The target is a diguanylate cyclase domain-containing protein from Rhodococcus.

Target sequence: MSSRPGVGDALVFLIVCPDTASVEEAITLATRITELQIGADSAGHELRFTASVGVAVAGPEETRETLIRRADAAMYHAKATGRGYAVAP

Starting antibody Fv, numbered sequentially along each chain: VH: QVQLVQSGAEVKKPGSSVKVSCRASGGIFSKYSFSWVRQAPGQGLEWMGGIDLVLDTTHYAQKFQGRVTITADASTSTAYMELSSLRSEDTAVYYCARANTLDPDGQVFPAEPFDYWGQGTLVTVSS VL: AIRMTQSPSSVSASVGDRVTITCRASQSISSDLAWYQQKPGKAPKLLIYSASTLQSGVPSRFSGSGSGTDFTLTISSLQPEDFATYYCQQYLLFPLTFGPGTKVDIK

A model of the two together, with the target as the first chain:
């Protein structure tokens, strides 16, 4: 929502080249980003890093602008549903 | 009526391969993901991997990477799991399971719970 | 991989008892947790998803709660058909992982 991020509010977009063989790699990267925690649990701190990730893989005729919008829509959906990542099909 | 029907039980020798089939009905096959979960006698459930037909992707648990191949044939609405280099500890019931990964808003959550399961296929590996 | 644990490993209970099973994840999984029931010789059956949402056709005596790392399955009044093994499963991230199971036996 706001362009001013706060504690526990992080956005990550994934933009993947037209090589569709890398969709699994993009999901793997989104998984690792979703697992990211800044040492909070092991150190007993209250502060936590969270991320919501959107993934899109470019279609053959897709512009950078539409690819980014698709990834952003997927990210927003992940954030709105409390899920770590979502994929634009 | 959603139904997943698996191929019959198999007895295999160590070092061989097995390919289990899972025929799906009661939905549009290409709109789902299908996973394989095994259960050794008296043990818990272990996810092996799955195929998402919306994204055309596959994922494998690292333990099975290199030995398992998961495929699907849309013309017969059938998913397959092939496990190679079998050993006695691969003796288990192998289940296929379906997940709905496509959200109504048109986004995909590739990891979803399994709403329907096949009846299981016992694979016995013995000398 | 996200490790799942369950407690207790087994419980002996009588018809009508309230049964509580806990599941813990090695890291936060938000509410991306499912519960399955499995009877001997049968495939697992989905009971609850999203930590607390009952699957269609599941009796209302089953309920789920929790978020983050700690989750609970409750059977408010145990019925004869509820004697089974119960598994939790996280579906936040690949690889998908199950808890080791909790066996609910007749006392």
């Amino acid at each position: 929502m706001s362009s001013r991020p706060g504690v526990g509010d992080a956005l990550v977009f994934l933009i993947v080249c037209p090589d569709t063989a890398s969709v699994e790699e993009a999901i793997t990267l989104a998984t690792r980003i979703t697992e990211l925690q800044i040492g909070a649990d092991s150190a007993g701190h209250e502060l936590r890093f969270t991320a919501s990730v959107g993934v899109a893989v470019a279609g053959p005729e897709e512009t950078r602008e539409t690819l980014i919008r698709r990834a952003d829509a997927a990210m927003y959906h992940a954030k709105a549903t409390g899920r770590g990542y979502a994929v634009a099909p | 009526q959603v139904q997943l029907v698996q191929s019959g039980a198999e007895v295999k020798k160590p070092g061989s391969s097995v390919k289990v089939s899972c025929r799906a009905s009661g939905g549009i096959f290409s709109k789902y993901s299908f996973s394989w979960v095994r259960q050794a006698p008296g043990q818990g459930l272990e996810w092996m991997g799955g195929i998402d037909l919306v994204l055309d992707t596959t994922h494998y648990a690292q333990k099975f990477q290199g030995r398992v191949t998961i495929t699907a044939d849309a013309s017969t609405s059938t998913a397959y799991m092939e496990l190679s280099s079998l050993r006695s500890e691969d003796t288990a019931v192998y289940y296929c399971a379906r997940a709905n990964t496509l959200d109504p808003d048109g986004q995909v959550f590739p990891a979803e719970p399994f709403d329907y399961w096949g009846q299981g296929t016992l694979v016995t590996v013995s000398s | 991989a996200i490790r799942m644990t369950q407690s207790p490993s087994s419980v002996s209970a009588s018809v009508g008892d309230r049964v509580t099973i806990t599941c813990r994840a090695s890291q936060s999984i938000s509410s991306d947790l499912a519960w399955y029931q499995q009877k001997p010789g049968k495939a697992p059956k989905l009971l609850i998803y999203s930590a607390s949402t009952l699957q269609s056709g599941v009796p209302s005596r089953f309920s789920g709660s929790g978020s983050g790392t700690d989750f609970t399955l409750t059977i408010s009044s145990l019925q004869p058909e509820d004697f089974a093994t119960y598994y939790c499963q996280q579906y936040l991230l690949f690889p998908l992982t199950f808890g080791p199971g909790t066996k609910v036996d007749i006392k």

All structures and binding outcomes here are computed, and none has been measured.

## Mutant 1: VH Asp103

The predicted consequence of VH p.Asp103His is roughly preserved binding, and the starting design remains the baseline. In CDR-H3, the aspartate rests against target His77 and hydrogen-bonds to it, whereas histidine only grazes target His77 and Arg83. That hydrogen bond therefore seems dispensable.

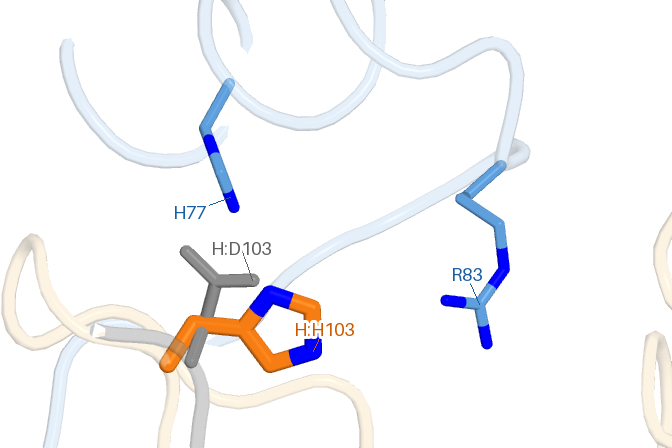
VH p.Asp103His beside target His77 and Arg83, with the old side chain gray, the new one orange and target residues blue. Each close-up shows one of several predicted models, with close polar atoms joined by dashes; the text counts only contacts that most of the models share.

## Mutant 2: VH Val108

Applied to the baseline, VH p.Val108Tyr is predicted to be highly detrimental to binding. This CDR-H3 valine makes a main-chain hydrogen bond with the target strand at Val87 and lies against target Val87 and Pro89. With tyrosine, the Fv cannot be placed reliably. A compact, β-branched residue probably suits this backbone pairing better than a large ring.

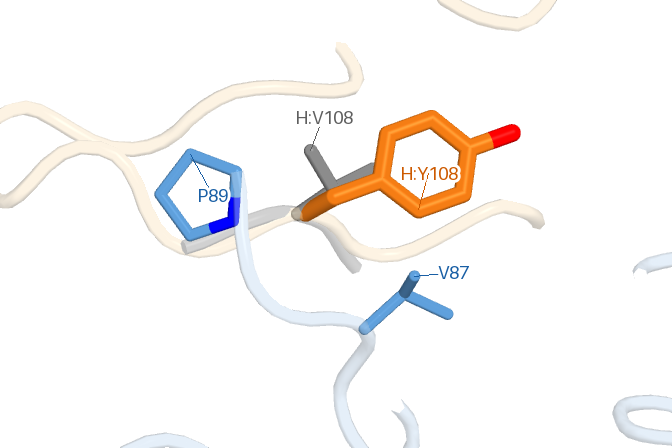
VH p.Val108Tyr with target Val87 and Pro89.

## Mutant 3: VH Thr58 and Val108

In this binder, VH p.Thr58Val with VH p.Val108Leu sharply reduces predicted binding. Both original residues hydrogen-bond through their backbones, the CDR-H2 threonine to target Glu24 and the valine to target Val87. The replacements could in principle keep those bonds, yet no dependable complex emerges. Altered backbone preferences may matter, but the two effects cannot be separated.

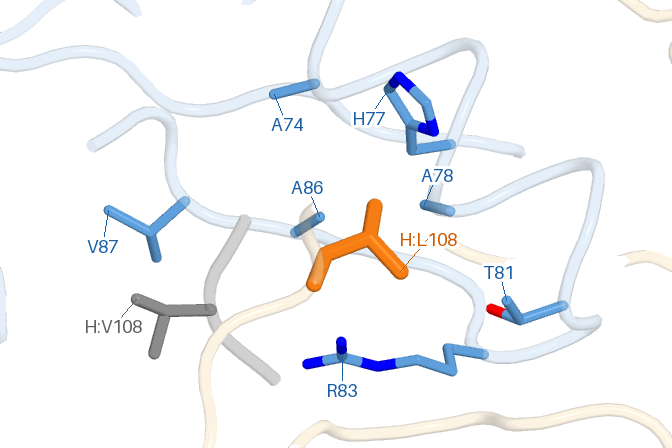
VH p.Val108Leu among target residues including His77, Ala86 and Val87.

## Mutant 4: VL Ser30 and Phe94

The modelled consequence of VL p.Ser30Glu with VL p.Phe94Tyr is greatly weakened binding. In the baseline, the CDR-L1 serine skims target Gly82, and the CDR-L3 phenylalanine leans on Ile27 in a target helix. The mutant's placement is uncertain. Either a new charge near the target loop or a hydroxyl at a hydrophobic contact could be costly.

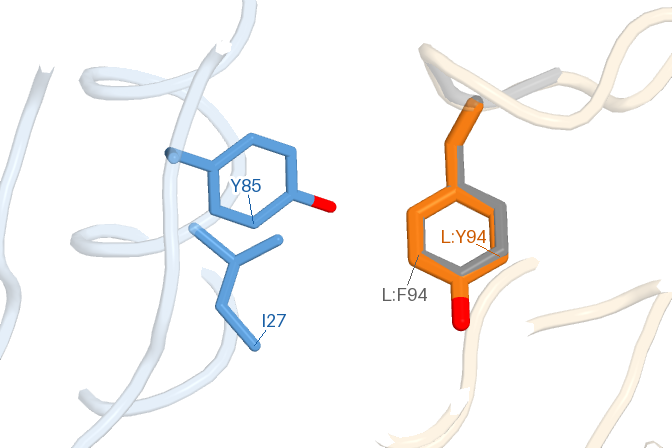
VL p.Phe94Tyr overlaid on the baseline pose, with target Ile27 and Tyr85.

## Mutant 5: VH Phe109 and Pro110

Applied together, VH p.Phe109Gln and VH p.Pro110Leu are predicted to harm binding severely. The phenylalanine contacts target His77, Thr81, Arg83, Tyr85 and Ala86, while the proline meets target Ile27, Tyr85 and Val87. The mutant has no well-defined binding mode, plausibly because CDR-H3 gives up both an aromatic surface and a backbone restraint.

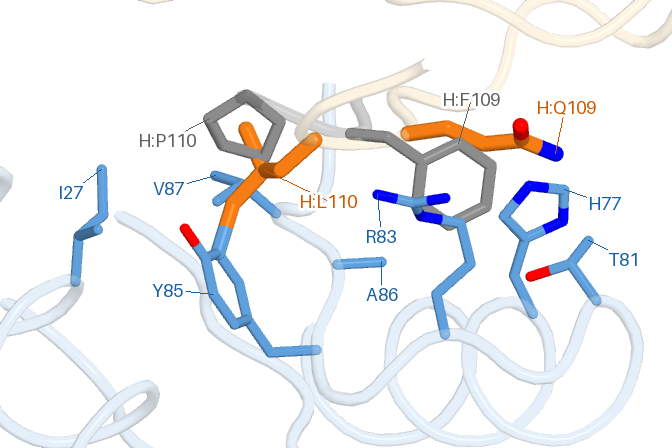
VH p.Phe109Gln and p.Pro110Leu with target residues including Ile27, Arg83 and Tyr85.

## Mutant 6: VH His59 and VL Phe94

In this binder, VH p.His59Leu with VL p.Phe94Leu greatly reduces computed binding. Both rings touch target Ile27, and the histidine also reaches target Glu24. The leucines' contacts cannot be assigned with confidence. Hydrophobicity alone appears insufficient here, and ring shape may matter at one or both sites.

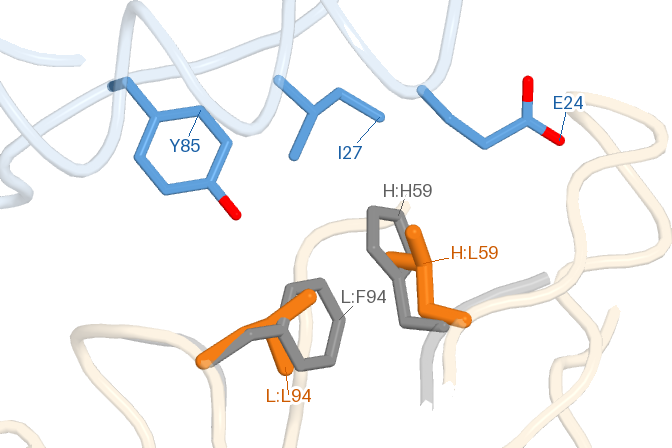
VH p.His59Leu and VL p.Phe94Leu overlaid on the baseline pose, with target Glu24, Ile27 and Tyr85.

## Mutant 7: VH Asp105

The expected consequence of VH p.Asp105Arg is much weaker binding. This CDR-H3 aspartate sits against His77 on a target helix, and with arginine the complex is no longer well defined. The site seems to prefer a short acidic side chain to a long basic one, though size and charge remain entangled.

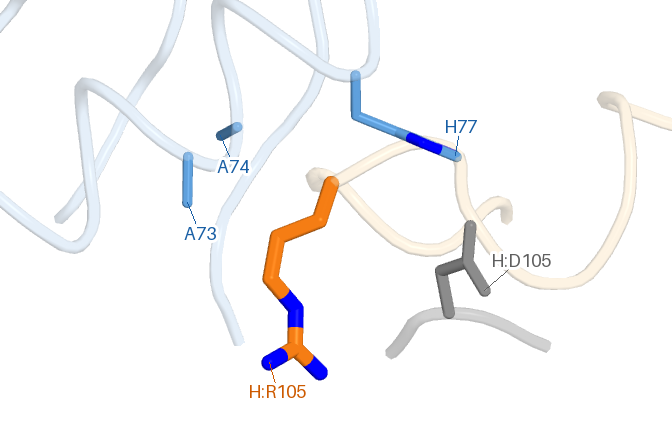
VH p.Asp105Arg overlaid on the baseline pose, with target Ala73, Ala74 and His77.

## Mutant 8: VH Pro110 and VL Asp32

Applied together, VH p.Pro110Phe and VL p.Asp32Tyr are predicted to be detrimental to binding. One ring replaces the proline nestled against target Ile27, Tyr85 and Val87, and the other removes a CDR-L1 salt bridge to target Arg83. Crowding or the lost charge could be responsible, but the mutant's geometry is too uncertain to tell.

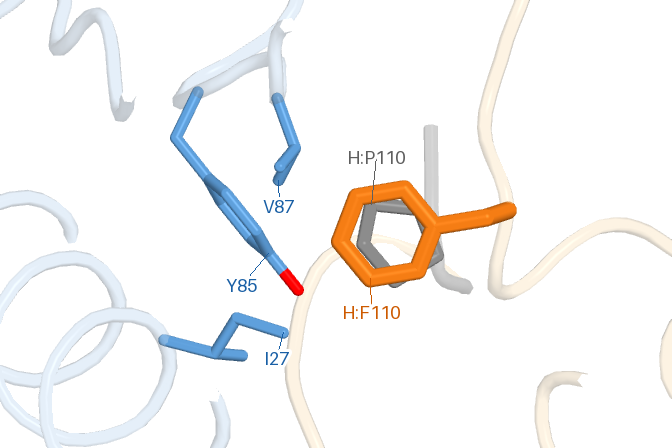
VH p.Pro110Phe overlaid on the baseline pose, with target Ile27, Tyr85 and Val87.

## Mutant 9: VH Asp103 and VL Ser30

The predicted consequence of VH p.Asp103Leu with VL p.Ser30Asn is weakened binding. Leucine cannot reproduce the aspartate's hydrogen bond to target His77, and asparagine adds bulk near target Gly82. No reliable arrangement results. Mutant 1 tolerates losing that bond, so the cause more likely lies in leucine's nonpolar character or in the VL change.

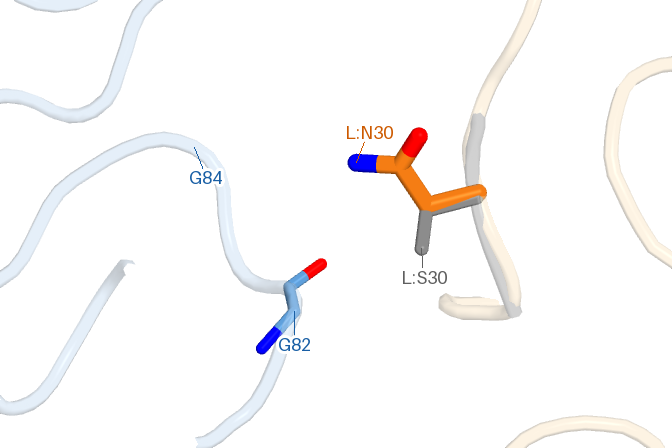
VL p.Ser30Asn overlaid on the baseline pose, with target Gly82 and Gly84.

## Mutant 10: VH Asn100

In this binder, VH p.Asn100Asp boosts predicted binding, and the mutant becomes the baseline. Neither residue at this CDR-H3 position keeps a steady contact with the target, although VH Thr58 gains a hydrogen bond to target Glu24. Local contacts do not explain the gain, which may reflect an indirect effect on loop shape or charge.

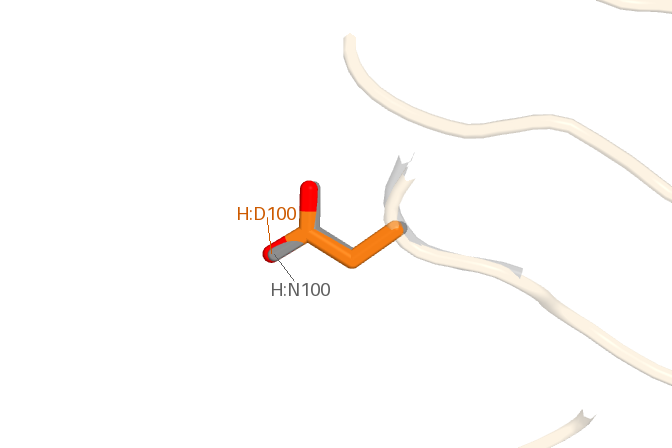
VH p.Asn100Asp, with no target residue near enough to draw.

## Mutant 11: VH Gly106

Applied to the new baseline, VH p.Gly106Lys is predicted to be very damaging to binding. The glycine only brushes target Pro89, yet the lysine mutant has no trustworthy placement. So slight a contact explains little. CDR-H3 may need backbone angles that glycine adopts easily, or may tolerate the positive charge poorly.

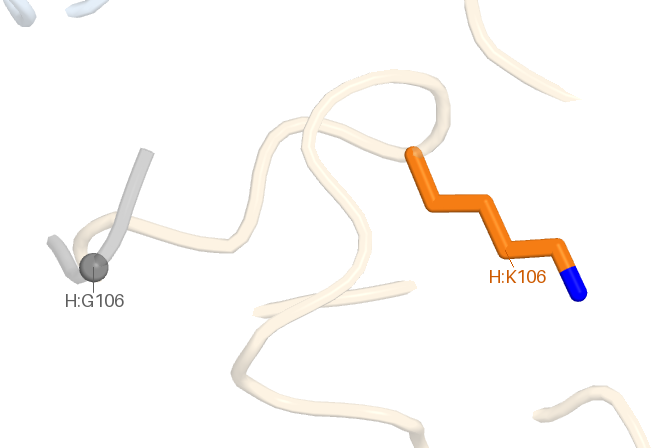
VH p.Gly106Lys overlaid on the baseline pose, with no target residue near enough to draw.

## Mutant 12: VH Phe109 and Pro110

In this binder, VH p.Phe109Tyr with VH p.Pro110Leu steeply reduces modelled binding. The baseline ring touches target His77, Thr81, Arg83 and Ala86, and the proline touches target Ile27, Tyr85 and Val87. The new contacts are unresolved. The leucine, shared with mutant 5, is a reasonable suspect, though neither mutant isolates it.

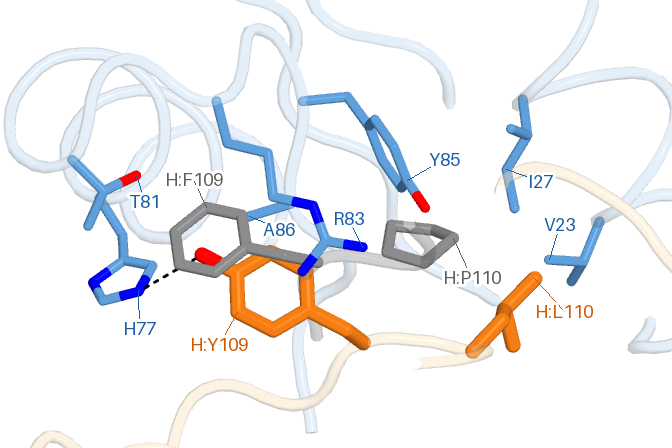
VH p.Phe109Tyr and p.Pro110Leu with target residues including Ile27, His77 and Arg83.

## Mutant 13: VH Phe109 and VL Asp32

The predicted consequence of VH p.Phe109Tyr with VL p.Asp32Asn is greatly strengthened binding, and both changes join the baseline. Tyrosine keeps the contacts with target Arg83 and Ala86 but gives up target His77 and Thr81. Asparagine stays against target Arg83, trading the salt bridge for hydrogen bonds to that residue and to the backbone of target Gly82.

Elsewhere, VH Asp103 exchanges its hydrogen bond to target His77 for a salt bridge to target Arg83. VH His59 gains contact with target Glu24, and VH Gln107 with target Ala86, while VH Leu55 leaves target Pro89 and VH Thr58 loses its added hydrogen bond. A better fit around the target's Gly82–Arg83 loop is plausible, but neither change can be credited alone.

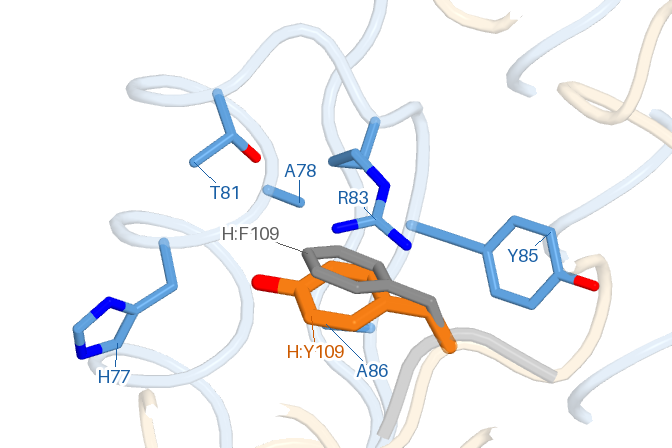
VH p.Phe109Tyr with target residues including His77, Arg83 and Ala86.

## Mutant 14: VH Thr57 and Val108

Applied to this baseline, VH p.Thr57His and VH p.Val108Trp are predicted to be strongly detrimental to binding. The threonine lies against target Val23 and Glu24, and the valine pairs with target Val87. With both enlarged, the Fv finds no convincing position. This echoes mutant 2's apparent intolerance of a ring at VH 108, although the histidine may contribute.

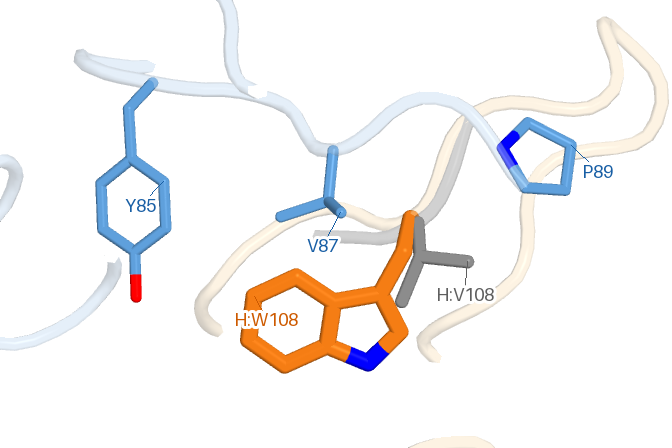
VH p.Val108Trp with target Tyr85, Val87 and Pro89.

## Mutant 15: VL Leu93

In this binder, VL p.Leu93Lys reduces predicted binding. The CDR-L3 leucine lies along a target helix at Thr31, Thr34 and Glu35. Lysine adds a salt bridge to target Glu35 but loses target Thr34. Hydrogen bonds from VL Ala1 and Gln27 to target Glu35, and from VL Ser28 to target Gln37, also disappear. The ion pair apparently cannot repay those losses.

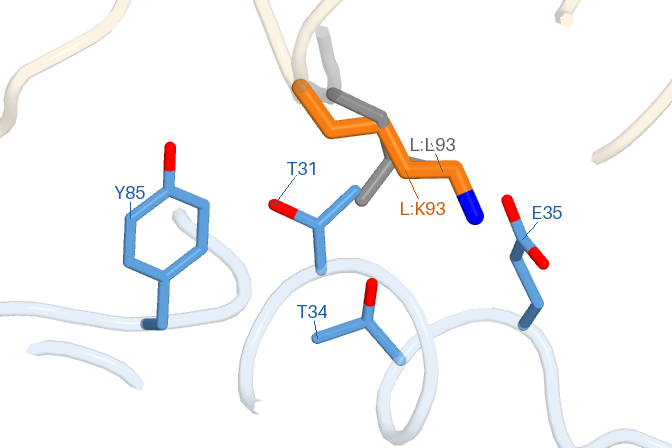
VL p.Leu93Lys with target Thr31, Thr34, Glu35 and Tyr85.

## Mutant 16: VH Tyr109

The computed consequence of VH p.Tyr109Val is far weaker binding. The tyrosine rests on target Arg83 and Ala86, while the valine mutant cannot be positioned with confidence. Valine probably lacks the reach and flat face that an aromatic ring offers the arginine.

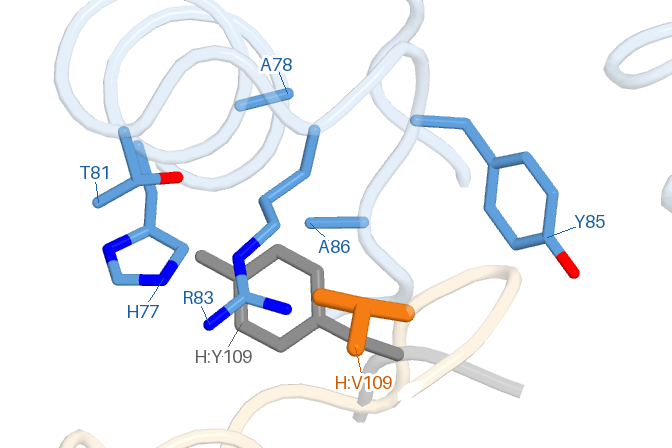
VH p.Tyr109Val with target residues including His77, Arg83 and Ala86.

## Mutant 17: VL Leu93

Applied to the baseline, VL p.Leu93Ile is predicted to benefit binding, and it is carried forward. Isoleucine touches the same target residues as leucine: Thr31, Thr34 and Glu35. The contacts alone do not explain the gain, but branching closer to the backbone may fit this helical surface more snugly.

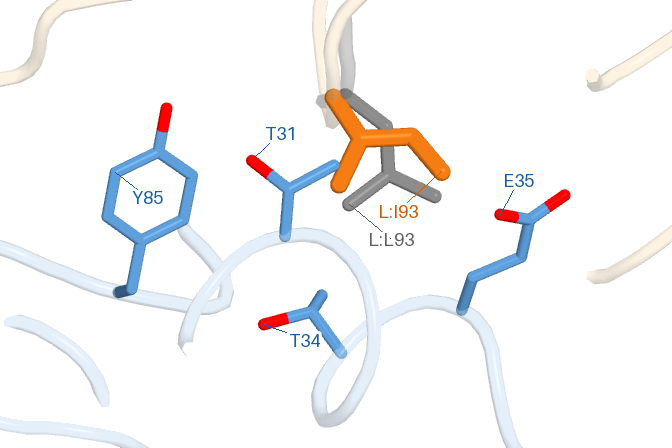
VL p.Leu93Ile with target Thr31, Thr34, Glu35 and Tyr85.

## Mutant 18: VH Val108 and Pro110

In this binder, VH p.Val108Met with VH p.Pro110Val greatly reduces predicted binding, so the baseline stands. Methionine abandons the pairing with target Val87 and meets target Ala73, Ala74, His77, Ala86 and Ala88. VH 110 moves from target Tyr85 and Val87 to target Arg83 and Ala86.

VH Tyr109 now takes over the main-chain bond, suggesting that the loop slips by one residue. VH Asp103 regains its hydrogen bond to target His77, but VH Asp105 and Gln107 lose their contacts with that helix.

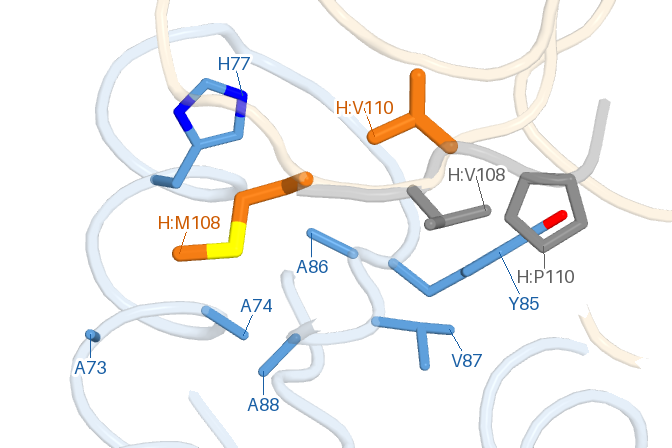
VH p.Val108Met and p.Pro110Val with target residues including His77, Ala86 and Val87.

## The resulting design

The best design overall is mutant 17, predicted to bind far better than the start, with a confidently modelled interface. It carries VH p.Asn100Asp, VH p.Phe109Tyr, VL p.Asp32Asn and VL p.Leu93Ile.

Final sequence: VH: QVQLVQSGAEVKKPGSSVKVSCRASGGIFSKYSFSWVRQAPGQGLEWMGGIDLVLDTTHYAQKFQGRVTITADASTSTAYMELSSLRSEDTAVYYCARADTLDPDGQVYPAEPFDYWGQGTLVTVSS VL: AIRMTQSPSSVSASVGDRVTITCRASQSISSNLAWYQQKPGKAPKLLIYSASTLQSGVPSRFSGSGSGTDFTLTISSLQPEDFATYYCQQYLIFPLTFGPGTKVDIK

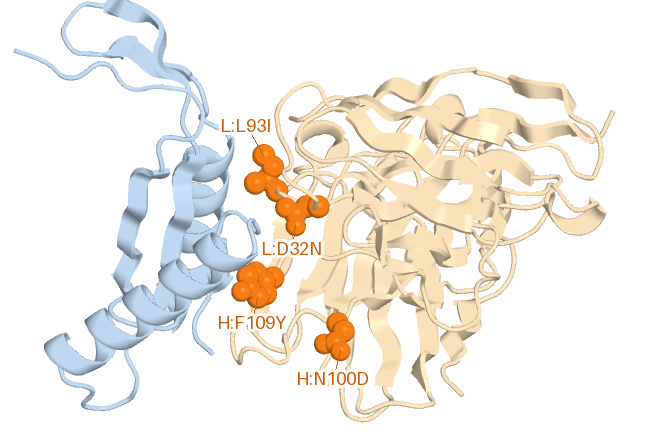
The whole final complex, with the target pale blue, the binder pale orange and side chains that differ from the start as orange spheres.

## What this target wants

The predictions favor a CDR-H3 held in register with the target's Tyr85–Val87 strand, with valine at VH 108, an aromatic ring at VH 109 and proline at VH 110. They also favor aspartate at VH 100 and 105, and glycine at VH 106. Around target Arg83, the preferred arrangement combines VH Tyr109, hydrogen bonds from VL Asn32 and a salt bridge from VH Glu112. Along the target helix bearing Ile27 and Thr34, it has rings at VH 59 and VL 94 and a branched hydrophobic residue, preferably isoleucine, at VL 93.

The predictions argue against larger residues at VH 108 and against long basic side chains at VH 105, VH 106 or VL 93. Replacing VH Pro110, VH His59 or VL Phe94 also looks unfavorable, though that evidence comes only from paired changes.